Q: The target is a Roadblock/LAMTOR2 domain-containing protein from Flavobacterium.

Target sequence: MLQQIIENTGIESALLFDANSNVIDSYNMDTPKRIAAMSNTIFEMCKGLTEDLKENNLNQIIIKGEALLIIGNKINNDKYLVSITKDITKLGLLLKVVDNLSNELI

Starting antibody Fv: VH: QVQLVQSGAEVKKPGASVKVSCKASGYTFTSYTMHWVRQAPGQGLEWMGRIFVVKGRTKYAPRLQDRVTMTRDTSTSTVYMELSSLRSEDTAVYYCARFDKKEGILDYWGQGTTVTVSS VL: DVVMTQSPLSLPVTLGQPASISCKSSQSLDINGVYNGLNWFQQRPGQSPRRLIYEVSNRASGVPDRFSGSGSGTDFTLKISRVEAEDVGVYYCMQSAELPLTFGQGTRLEIK

Predicted starting complex, target first:
């Protein structure tokens, strides 16, 4: 359960989904199916971009807004993690947290 | 088996408050969000709000936001919906319903609680 | 808010005949061809609503195969291939793509 591994990490919301946009688990998310569908499309578009620039291994996406930080991780070929926080000042710390979570979810 | 058992019928006067309970069993209470939906006599379904039971975070329908409060007690696996400043148009059956994150639907519903507001 | 509009609102049907109920949303419910949050509920007389169909066409557990859902974008249909006496009640579509969750007005199915 995502709750147990992300509690006290500074992550406000999280979503684990598969390559077909099926929700595996979510935490603090009102519309997890919608977010999974949108996130999968974003990963595919970013994969296309990186492949056109001759990088075939897209592992992470960072979306930084004025008040919101979204970190997307490819866990493996079949699992993706999306982590959301409103604490945008601690990107480096949150990247470490998300990397640890990604390794626990393999 | 999943069950949502609600408190009994209530008769209230205008201006009073009502608090409806919904006791959950047969599943891990903290793994699901609970929603409240009401149905006025002879009318359709109206979403009232939801509570994320782990942290008690709520979101309410805008037209009810100043009058509705949802809470929970994780030790008894119970959610509560309180509606204040009751009006005759608040006469309805009030349902709790569990939201399933994998199917994206309200998958189990309570039996309903009739609240009648009359002078 | 996403407005859900059902038709007809009243549907008298002869036992054993098909029934068809339309639901239209005020905006597309399709998310990138991957997810559509259109659902159907049945409410029998005196009972709570129960789920019938999720994500347009998936029957919930225990729902007979005479019920089917179809549609895309803003236009959706619930069909009952052969109406039985136990199918009497009110049918609601509902969108779960965003909050607030919104329901159609309901279609009352009756045996004539």
């Amino acid at each position: 359960m995502l709750q147990q591994i992300i509690e006290n990490t500074g992550i406000e919301s999280a979503l684990l989904f598969d390559a077909n946009s099926n929700v595996i688990d979510s935490y603090n998310m009102d519309t997890p199916k919608r977010i999974a569908a949108m996130s999968n499309t974003i990963f595919e578009m970013c994969k296309g971009l990186t492949e056109d620039l001759k990088e075939n291994n897209l592992n992470q996406i960072i979306i930084k807004g004025e008040a919101l930080l979204i970190i997307g991780n490819k866990i493996n070929n079949d699992k993706y993690l999306v982590s959301i926080t409103k604490d945008i000042t601690k990107l480096g710390l949150l990247l470490k947290v998300v990397d640890n979570l990604s390794n626990e979810l393999i | 088996q999943v069950q949502l058992v609600q408190s009994g019928a209530e008769v209230k006067k205008p201006g009073a408050s009502v608090k409806v309970s919904c006791k959950a069993s047969g599943y891990t209470f903290t793994s699901y969000t609970m929603h409240w939906v009401r149905q006025a006599p002879g009318q359709g379904l109206e979403w009232m709000g939801r509570i994320f039971v782990v942290k008690g975070r709520t979101k309410y329908a805008p037209r009810l936001q100043d009058r509705v409060t949802m809470t929970r007690d994780t030790s008894t696996s119970t959610v509560y919906m309180e509606l204040s400043s009751l009006r005759s148009e608040d006469t309805a059956v009030y349902y709790c319903a569990r939201f399933d994150k994998k199917e994206g639907i309200l998958d189990y519903w309570g039996q309903g609680t009739t609240v009648t507001v009359s002078s | 808010d996403v407005v859900m509009t059902q038709s007809p609102l009243s549907l008298p049907v002869t036992l054993g005949q098909p029934a068809s109920i339309s639901c239209k949303s005020s905006q597309s419910l399709d998310i990138n061809g991957v997810y559509n949050g259109l659902n159907w509920f049945q409410q029998r007389p005196g009972q709570s609503p129960r789920r019938l169909i999720y994500e347009v066409s998936n029957r919930a557990s225990g729902v007979p195969d005479r019920f089917s859902g179809s549609g895309s974008g803003t236009d959706f249909t619930l069909k009952i291939s052969r109406v039985e006496a136990e199918d009497v009640g009110v049918y609601y579509c509902m969108q779960s793509a965003e909050l607030p969750l919104t329901f159609g007005q309901g279609t009352r199915l009756e045996i004539k």

A: All the structures and outcomes discussed here are model predictions, not experimental measurements.

Q: With each chain numbered sequentially, the first mutant has arginine in place of heavy-chain Lys101, threonine in place of heavy-chain Lys102, aspartate in place of light-chain Ser96 and glutamine in place of light-chain Glu98. How does it fare?

A: It ranks far worse than the start, which remains the working design. Originally, heavy-chain Lys101 forms a salt bridge with target Asp25 and a hydrogen bond to the Ser26 backbone, while light-chain Glu98 pairs with target Arg34. The other two residues only graze the target. The mutant cannot be placed reliably, so no single mutation can be blamed.

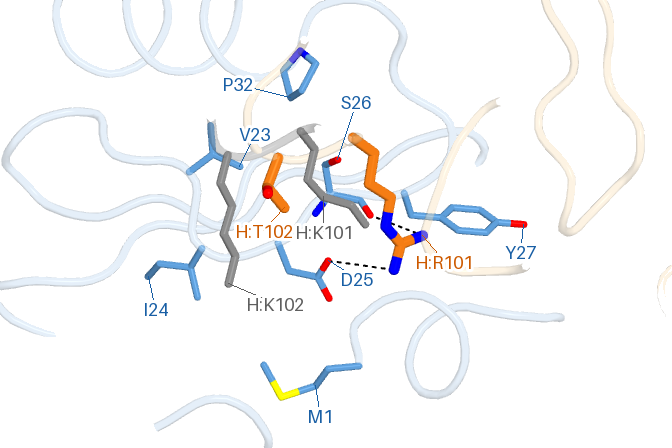
Arginine in place of heavy-chain Lys101 and threonine in place of Lys102 near target Val23 to Tyr27, with old side chains gray, new ones orange and target residues blue. These views use one predicted model apiece and draw its polar contacts as dashes; the discussion ignores those that don't recur across predictions.

Q: What about methionine in place of heavy-chain Phe52, serine in place of heavy-chain Lys55, proline in place of light-chain Ile31 and phenylalanine in place of light-chain Tyr35?

A: Computed binding goes down sharply. In the working design, Phe52 rests on target Asn28, Lys55 skims Tyr27, and the light-chain pair covers the target's helical Lys33, Arg34 and Ala37. Disturbing both patches may be too much, though there is no dependable model of the new complex.

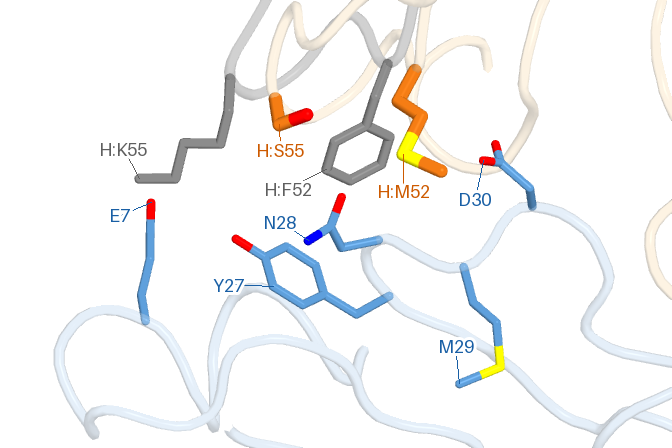
Methionine in place of heavy-chain Phe52 and serine in place of Lys55, near target Glu7, Tyr27 and Asn28.

Q: And leucine in place of heavy-chain Lys101, with serine in place of light-chain Glu98?

A: This mutant is far less likely to bind, by the model. Its position on the target is uncertain, but neither neutral side chain could keep the old salt bridges to target Asp25 and Arg34. Perhaps nothing makes up for their loss.

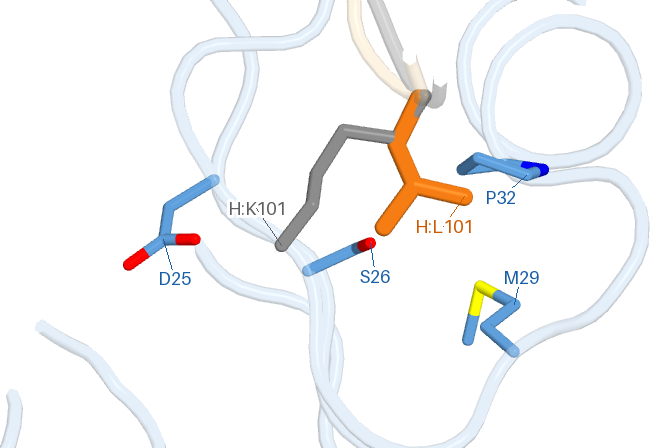
Leucine in place of heavy-chain Lys101, beside target Asp25, Ser26 and Pro32.

Q: What happens with aspartate in place of both heavy-chain Lys101 and light-chain Ser96?

A: Predicted binding is greatly reduced, and no convincing arrangement emerges. The lysine's attraction to target Asp25 is given up, and another negative charge arrives where the serine just brushes target Thr31. Either mutation, or their combination, could be responsible.

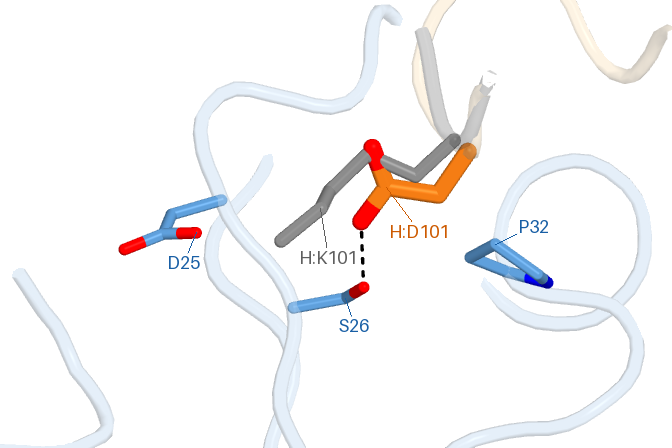
Aspartate in place of heavy-chain Lys101, beside target Asp25, Ser26 and Pro32.

Q: How does lysine in place of light-chain Val34 do?

A: It ranks better and becomes the working design. The valine, in CDR-L1, touches only target Ala37. Lysine keeps that contact, lies along Asn40 and Thr41, hydrogen-bonds to Asn40 and forms a salt bridge with Glu44. Its length seems to suit this target helix, providing packing while carrying a positive charge out to the glutamate.

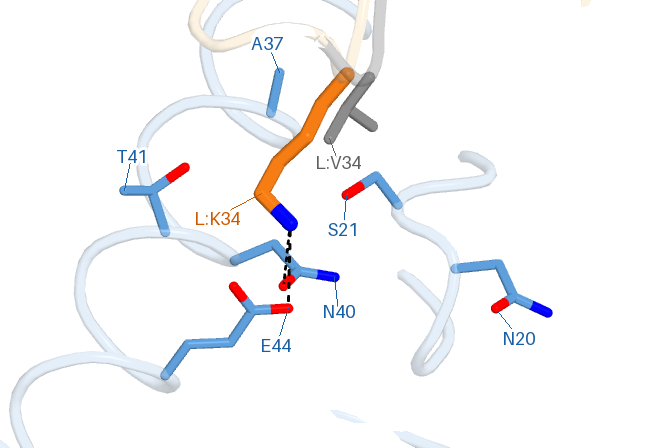
Lysine in place of light-chain Val34, with target Ala37, Asn40, Thr41 and Glu44.

Q: What about aspartate in place of heavy-chain Lys101, together with glutamine in place of heavy-chain Gly104?

A: Computed binding goes up, and both CDR-H3 mutations are carried forward. Glycine hardly reaches target Lys33, whereas glutamine fits against Thr31 and Lys33 and hydrogen-bonds to the backbone of Lys33 and Arg34. The aspartate gives up lysine's salt bridge to target Asp25, but hydrogen-bonds to Ser26 and touches Pro32, which loses its contact with heavy-chain Phe99. Filling the space beside the glycine plausibly helps, although this mutant cannot separate the two effects.

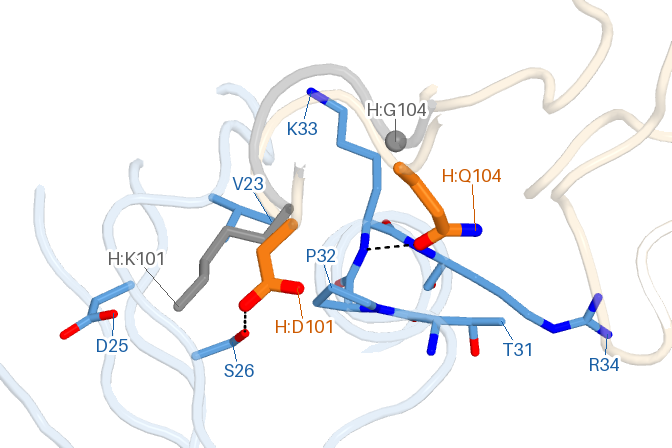
Aspartate in place of heavy-chain Lys101 and glutamine in place of Gly104, with target Asp25, Ser26 and Thr31 to Arg34.

Q: And glutamate in place of heavy-chain Gln104?

A: That is predicted to impair binding severely, so glutamine stays. Glutamate sits against target Thr31, Pro32 and Lys33 and keeps the hydrogen bond to the Lys33 backbone, but loses the one to Arg34. Since the two side chains are so alike in shape, the site appears to prefer a neutral amide, perhaps because stripping water from a charged group is costly.

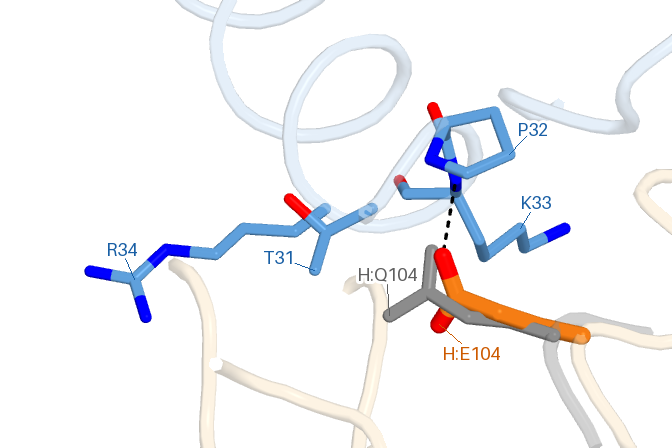
Glutamate in place of heavy-chain Gln104, against target Thr31 to Arg34.

Q: Suppose glycine goes in place of heavy-chain Gln104, while the light chain takes valine in place of both Ile31 and Lys34, and glutamine in place of Glu98?

A: The mutant ranks far worse. Glycine loses the hydrogen bonds to the target backbone, and light-chain Val34 reaches only target Ala37. Target Arg34 also loses its packing, hydrogen bond and salt bridge with light-chain positions 31, 97 and 98, respectively. Undoing two adopted mutations probably contributes to the drop.

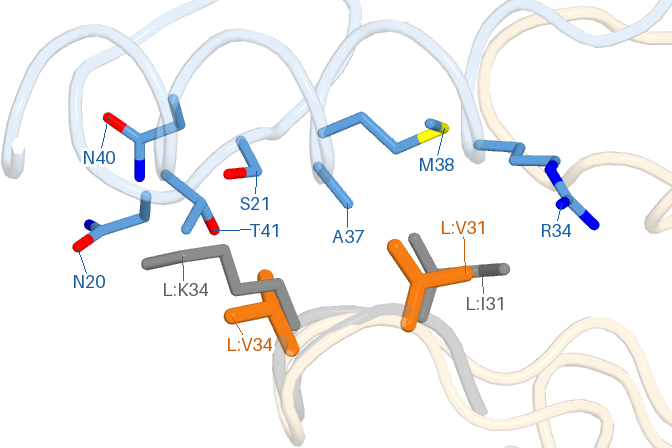
Valine in place of both light-chain Lys34 and Ile31, near target Arg34, Ala37, Met38 and Thr41.

Q: What of methionine in place of heavy-chain Phe52, isoleucine in place of heavy-chain Lys55, proline in place of light-chain Ile31 and valine in place of light-chain Lys34?

A: Computed binding falls steeply. The mutations remove the ring lying across target Asn28 to Asp30, the lysines paired with Glu7 and Glu44, and the isoleucine against Arg34 and Ala37. Proline may also reshape its loop, but the modelled complex is too uncertain to show new contacts.

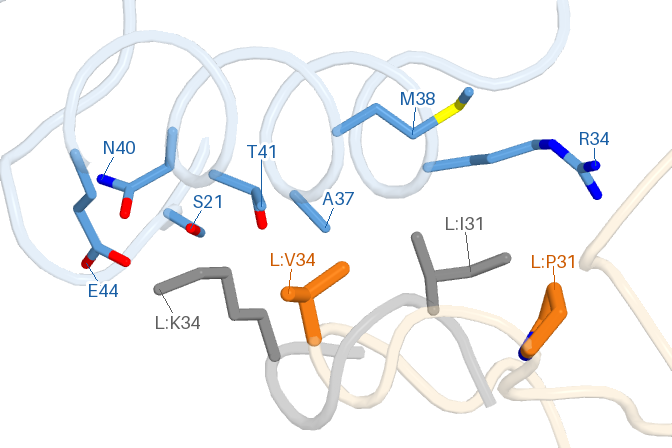
Valine in place of light-chain Lys34 and proline in place of Ile31, overlaid on the working design's pose near target Arg34, Ala37 and Glu44.

Q: How about threonine in place of heavy-chain Arg57 and, in the light chain, serine in place of Asp30, valine in place of Ala97 and glutamine in place of Glu98?

A: Predicted binding is reduced, so the working design stands. Threonine scarcely reaches target Asn28, where arginine rests, and light-chain position 30 has no lasting contact either way. Target Arg34 keeps its bond to the backbone of light-chain residue 97, but trades the Glu98 salt bridge for a hydrogen bond and loses its bond to heavy-chain Gln104. A looser hold on that target arginine is one possible cause.

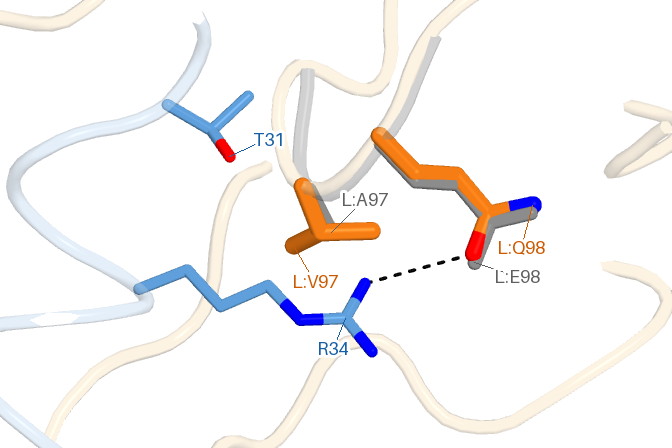
Valine in place of light-chain Ala97 and glutamine in place of Glu98, beside target Thr31 and Arg34.

Q: What does alanine in place of heavy-chain Arg57 do alone?

A: Predicted binding is essentially unchanged, and the mutation is not kept. The contact with target Asn28 disappears, while heavy-chain Asp101 gains a hydrogen bond to the target's Ser26 backbone. The arginine seems dispensable.

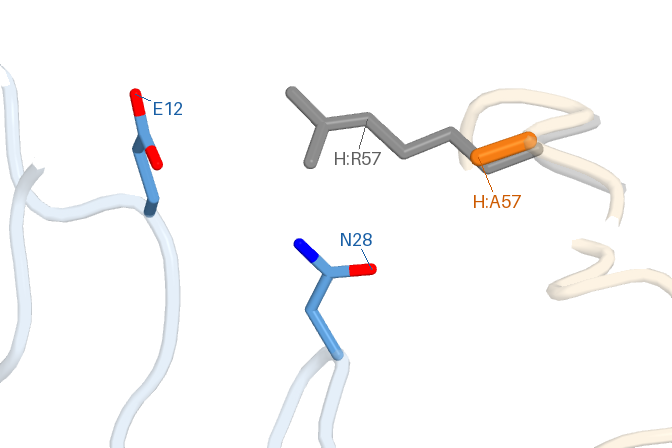
Alanine in place of heavy-chain Arg57, near target Glu12 and Asn28.

Q: And alanine in place of heavy-chain Thr33, with phenylalanine in place of both light-chain Asn32 and Leu101, and glutamine in place of light-chain Glu98?

A: By the model, this mutant is more likely to bind, and it becomes the working design. Light-chain Phe32 gives up asparagine's hydrogen bond to target Thr41 but lies against both Met38 and Thr41, whose nonpolar parts may suit a ring. Light-chain Phe101 just grazes target Asp30, and heavy-chain position 33 still makes no stable contact. Light-chain Gln98 loses the salt bridge to target Arg34, so that bridge appears unnecessary here. In the heavy chain, Phe99 regains target Pro32 as Asp101 leaves it and engages Ser26 more closely. The credit belongs to the set as a whole.

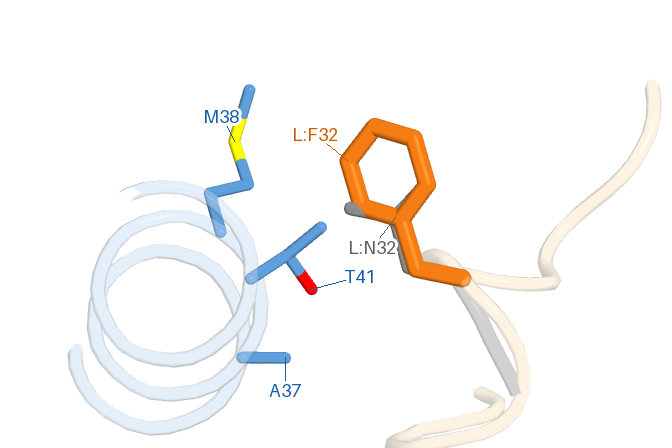
Phenylalanine in place of light-chain Asn32, with target Ala37, Met38 and Thr41.

Q: What follows from proline in place of heavy-chain Arg50, asparagine in place of heavy-chain Lys102, phenylalanine in place of light-chain Tyr35 and leucine in place of light-chain Ser96?

A: They are predicted to impair binding greatly. In the working design, Arg50 pairs with target Asp30, Lys102 leans on Val23 and Ile24, Tyr35 covers Lys33 and Arg34, and Ser96 brushes Thr31. Losing the salt bridge or constraining the backbone with proline could matter, but without a trustworthy placement the cause stays open.

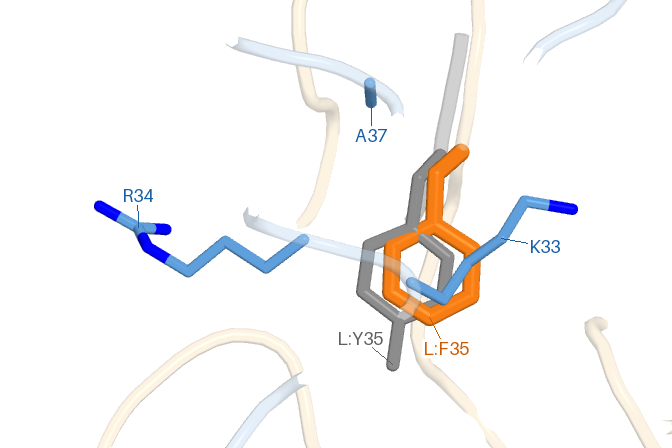
Phenylalanine in place of light-chain Tyr35, near target Lys33, Arg34 and Ala37.

Q: How does lysine in place of heavy-chain Arg57 compare?

A: It ranks about the same, and arginine stays. Where arginine rests on target Asn28, lysine only skims Glu12 and Asn28. Elsewhere, light-chain Lys34 adds a hydrogen bond to target Thr41. Again, heavy-chain position 57 looks tolerant.

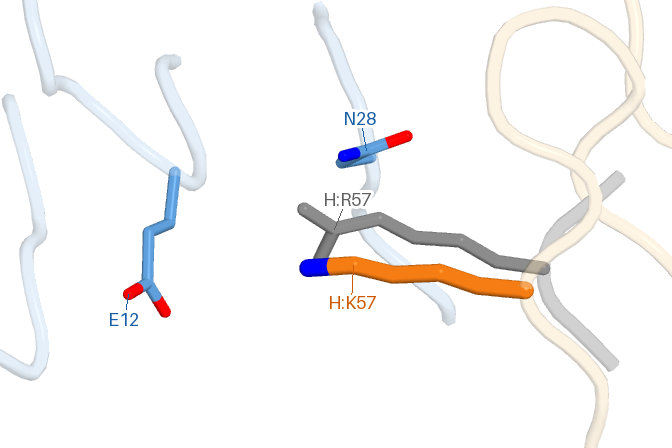
Lysine in place of heavy-chain Arg57, near target Glu12 and Asn28.

Q: And valine in place of light-chain Ile31?

A: Computed binding holds roughly level, so isoleucine is retained. The shorter valine loses target Arg34 but still meets Ala37 and Met38, which apparently suffices. Light-chain Lys34 also gains a hydrogen bond to target Thr41 here.

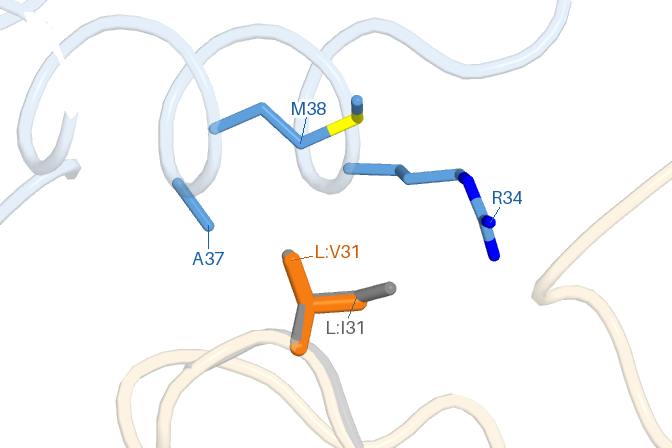
Valine in place of light-chain Ile31, with target Arg34, Ala37 and Met38.

Q: Which design ranks best overall?

A: The working design, which ranks far better than the start and has a confidently modelled interface. Its new residues are heavy-chain Ala33, Asp101 and Gln104, and light-chain Phe32, Lys34, Gln98 and Phe101.

Its sequence is: VH: QVQLVQSGAEVKKPGASVKVSCKASGYTFTSYAMHWVRQAPGQGLEWMGRIFVVKGRTKYAPRLQDRVTMTRDTSTSTVYMELSSLRSEDTAVYYCARFDDKEQILDYWGQGTTVTVSS VL: DVVMTQSPLSLPVTLGQPASISCKSSQSLDIFGKYNGLNWFQQRPGQSPRRLIYEVSNRASGVPDRFSGSGSGTDFTLKISRVEAEDVGVYYCMQSAQLPFTFGQGTRLEIK

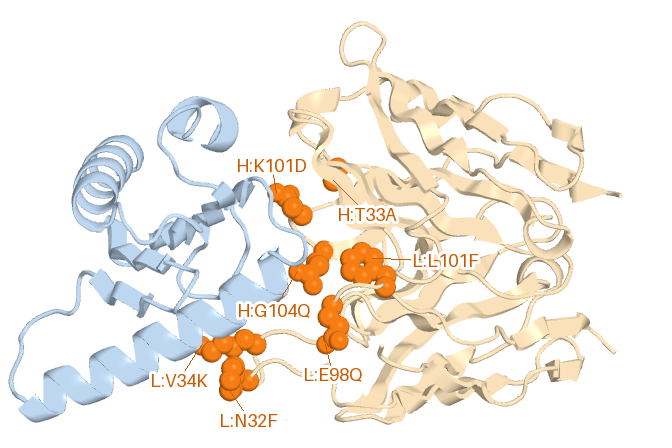
The whole final complex, with the target pale blue, the binder pale orange and side chains that differ from the start as orange spheres.

Q: What does this target want from a binder?

A: The predictions favor close coverage of the target's surface from Thr31 to Glu44. Single mutations give the clearest support to a long, positive side chain at light-chain position 34, reaching target Glu44, and a neutral amide at heavy-chain position 104, bonding to the target backbone. In the light chain, isoleucine or valine serves at position 31, with aromatic residues at 32 and 35 in the best design, though neither ring is tested alone.

In that design, heavy-chain Phe52 covers the target's Asn28 to Asp30 loop, heavy-chain Arg50 and Lys59 pair with target Asp30, and heavy-chain Lys55 pairs with target Glu7. Heavy-chain Asp101 bonds to target Ser26 despite the like charge of nearby Asp25, and heavy-chain position 57 seems to ask little.

The predictions disfavor a negative charge at heavy-chain position 104 and, less certainly, the mutations seen only in losing combinations, such as proline at light-chain 31 or heavy-chain 50, methionine at heavy-chain 52, and aspartate or leucine at light-chain 96. They favor giving up a salt bridge only in mutants that also gain packing or hydrogen bonds.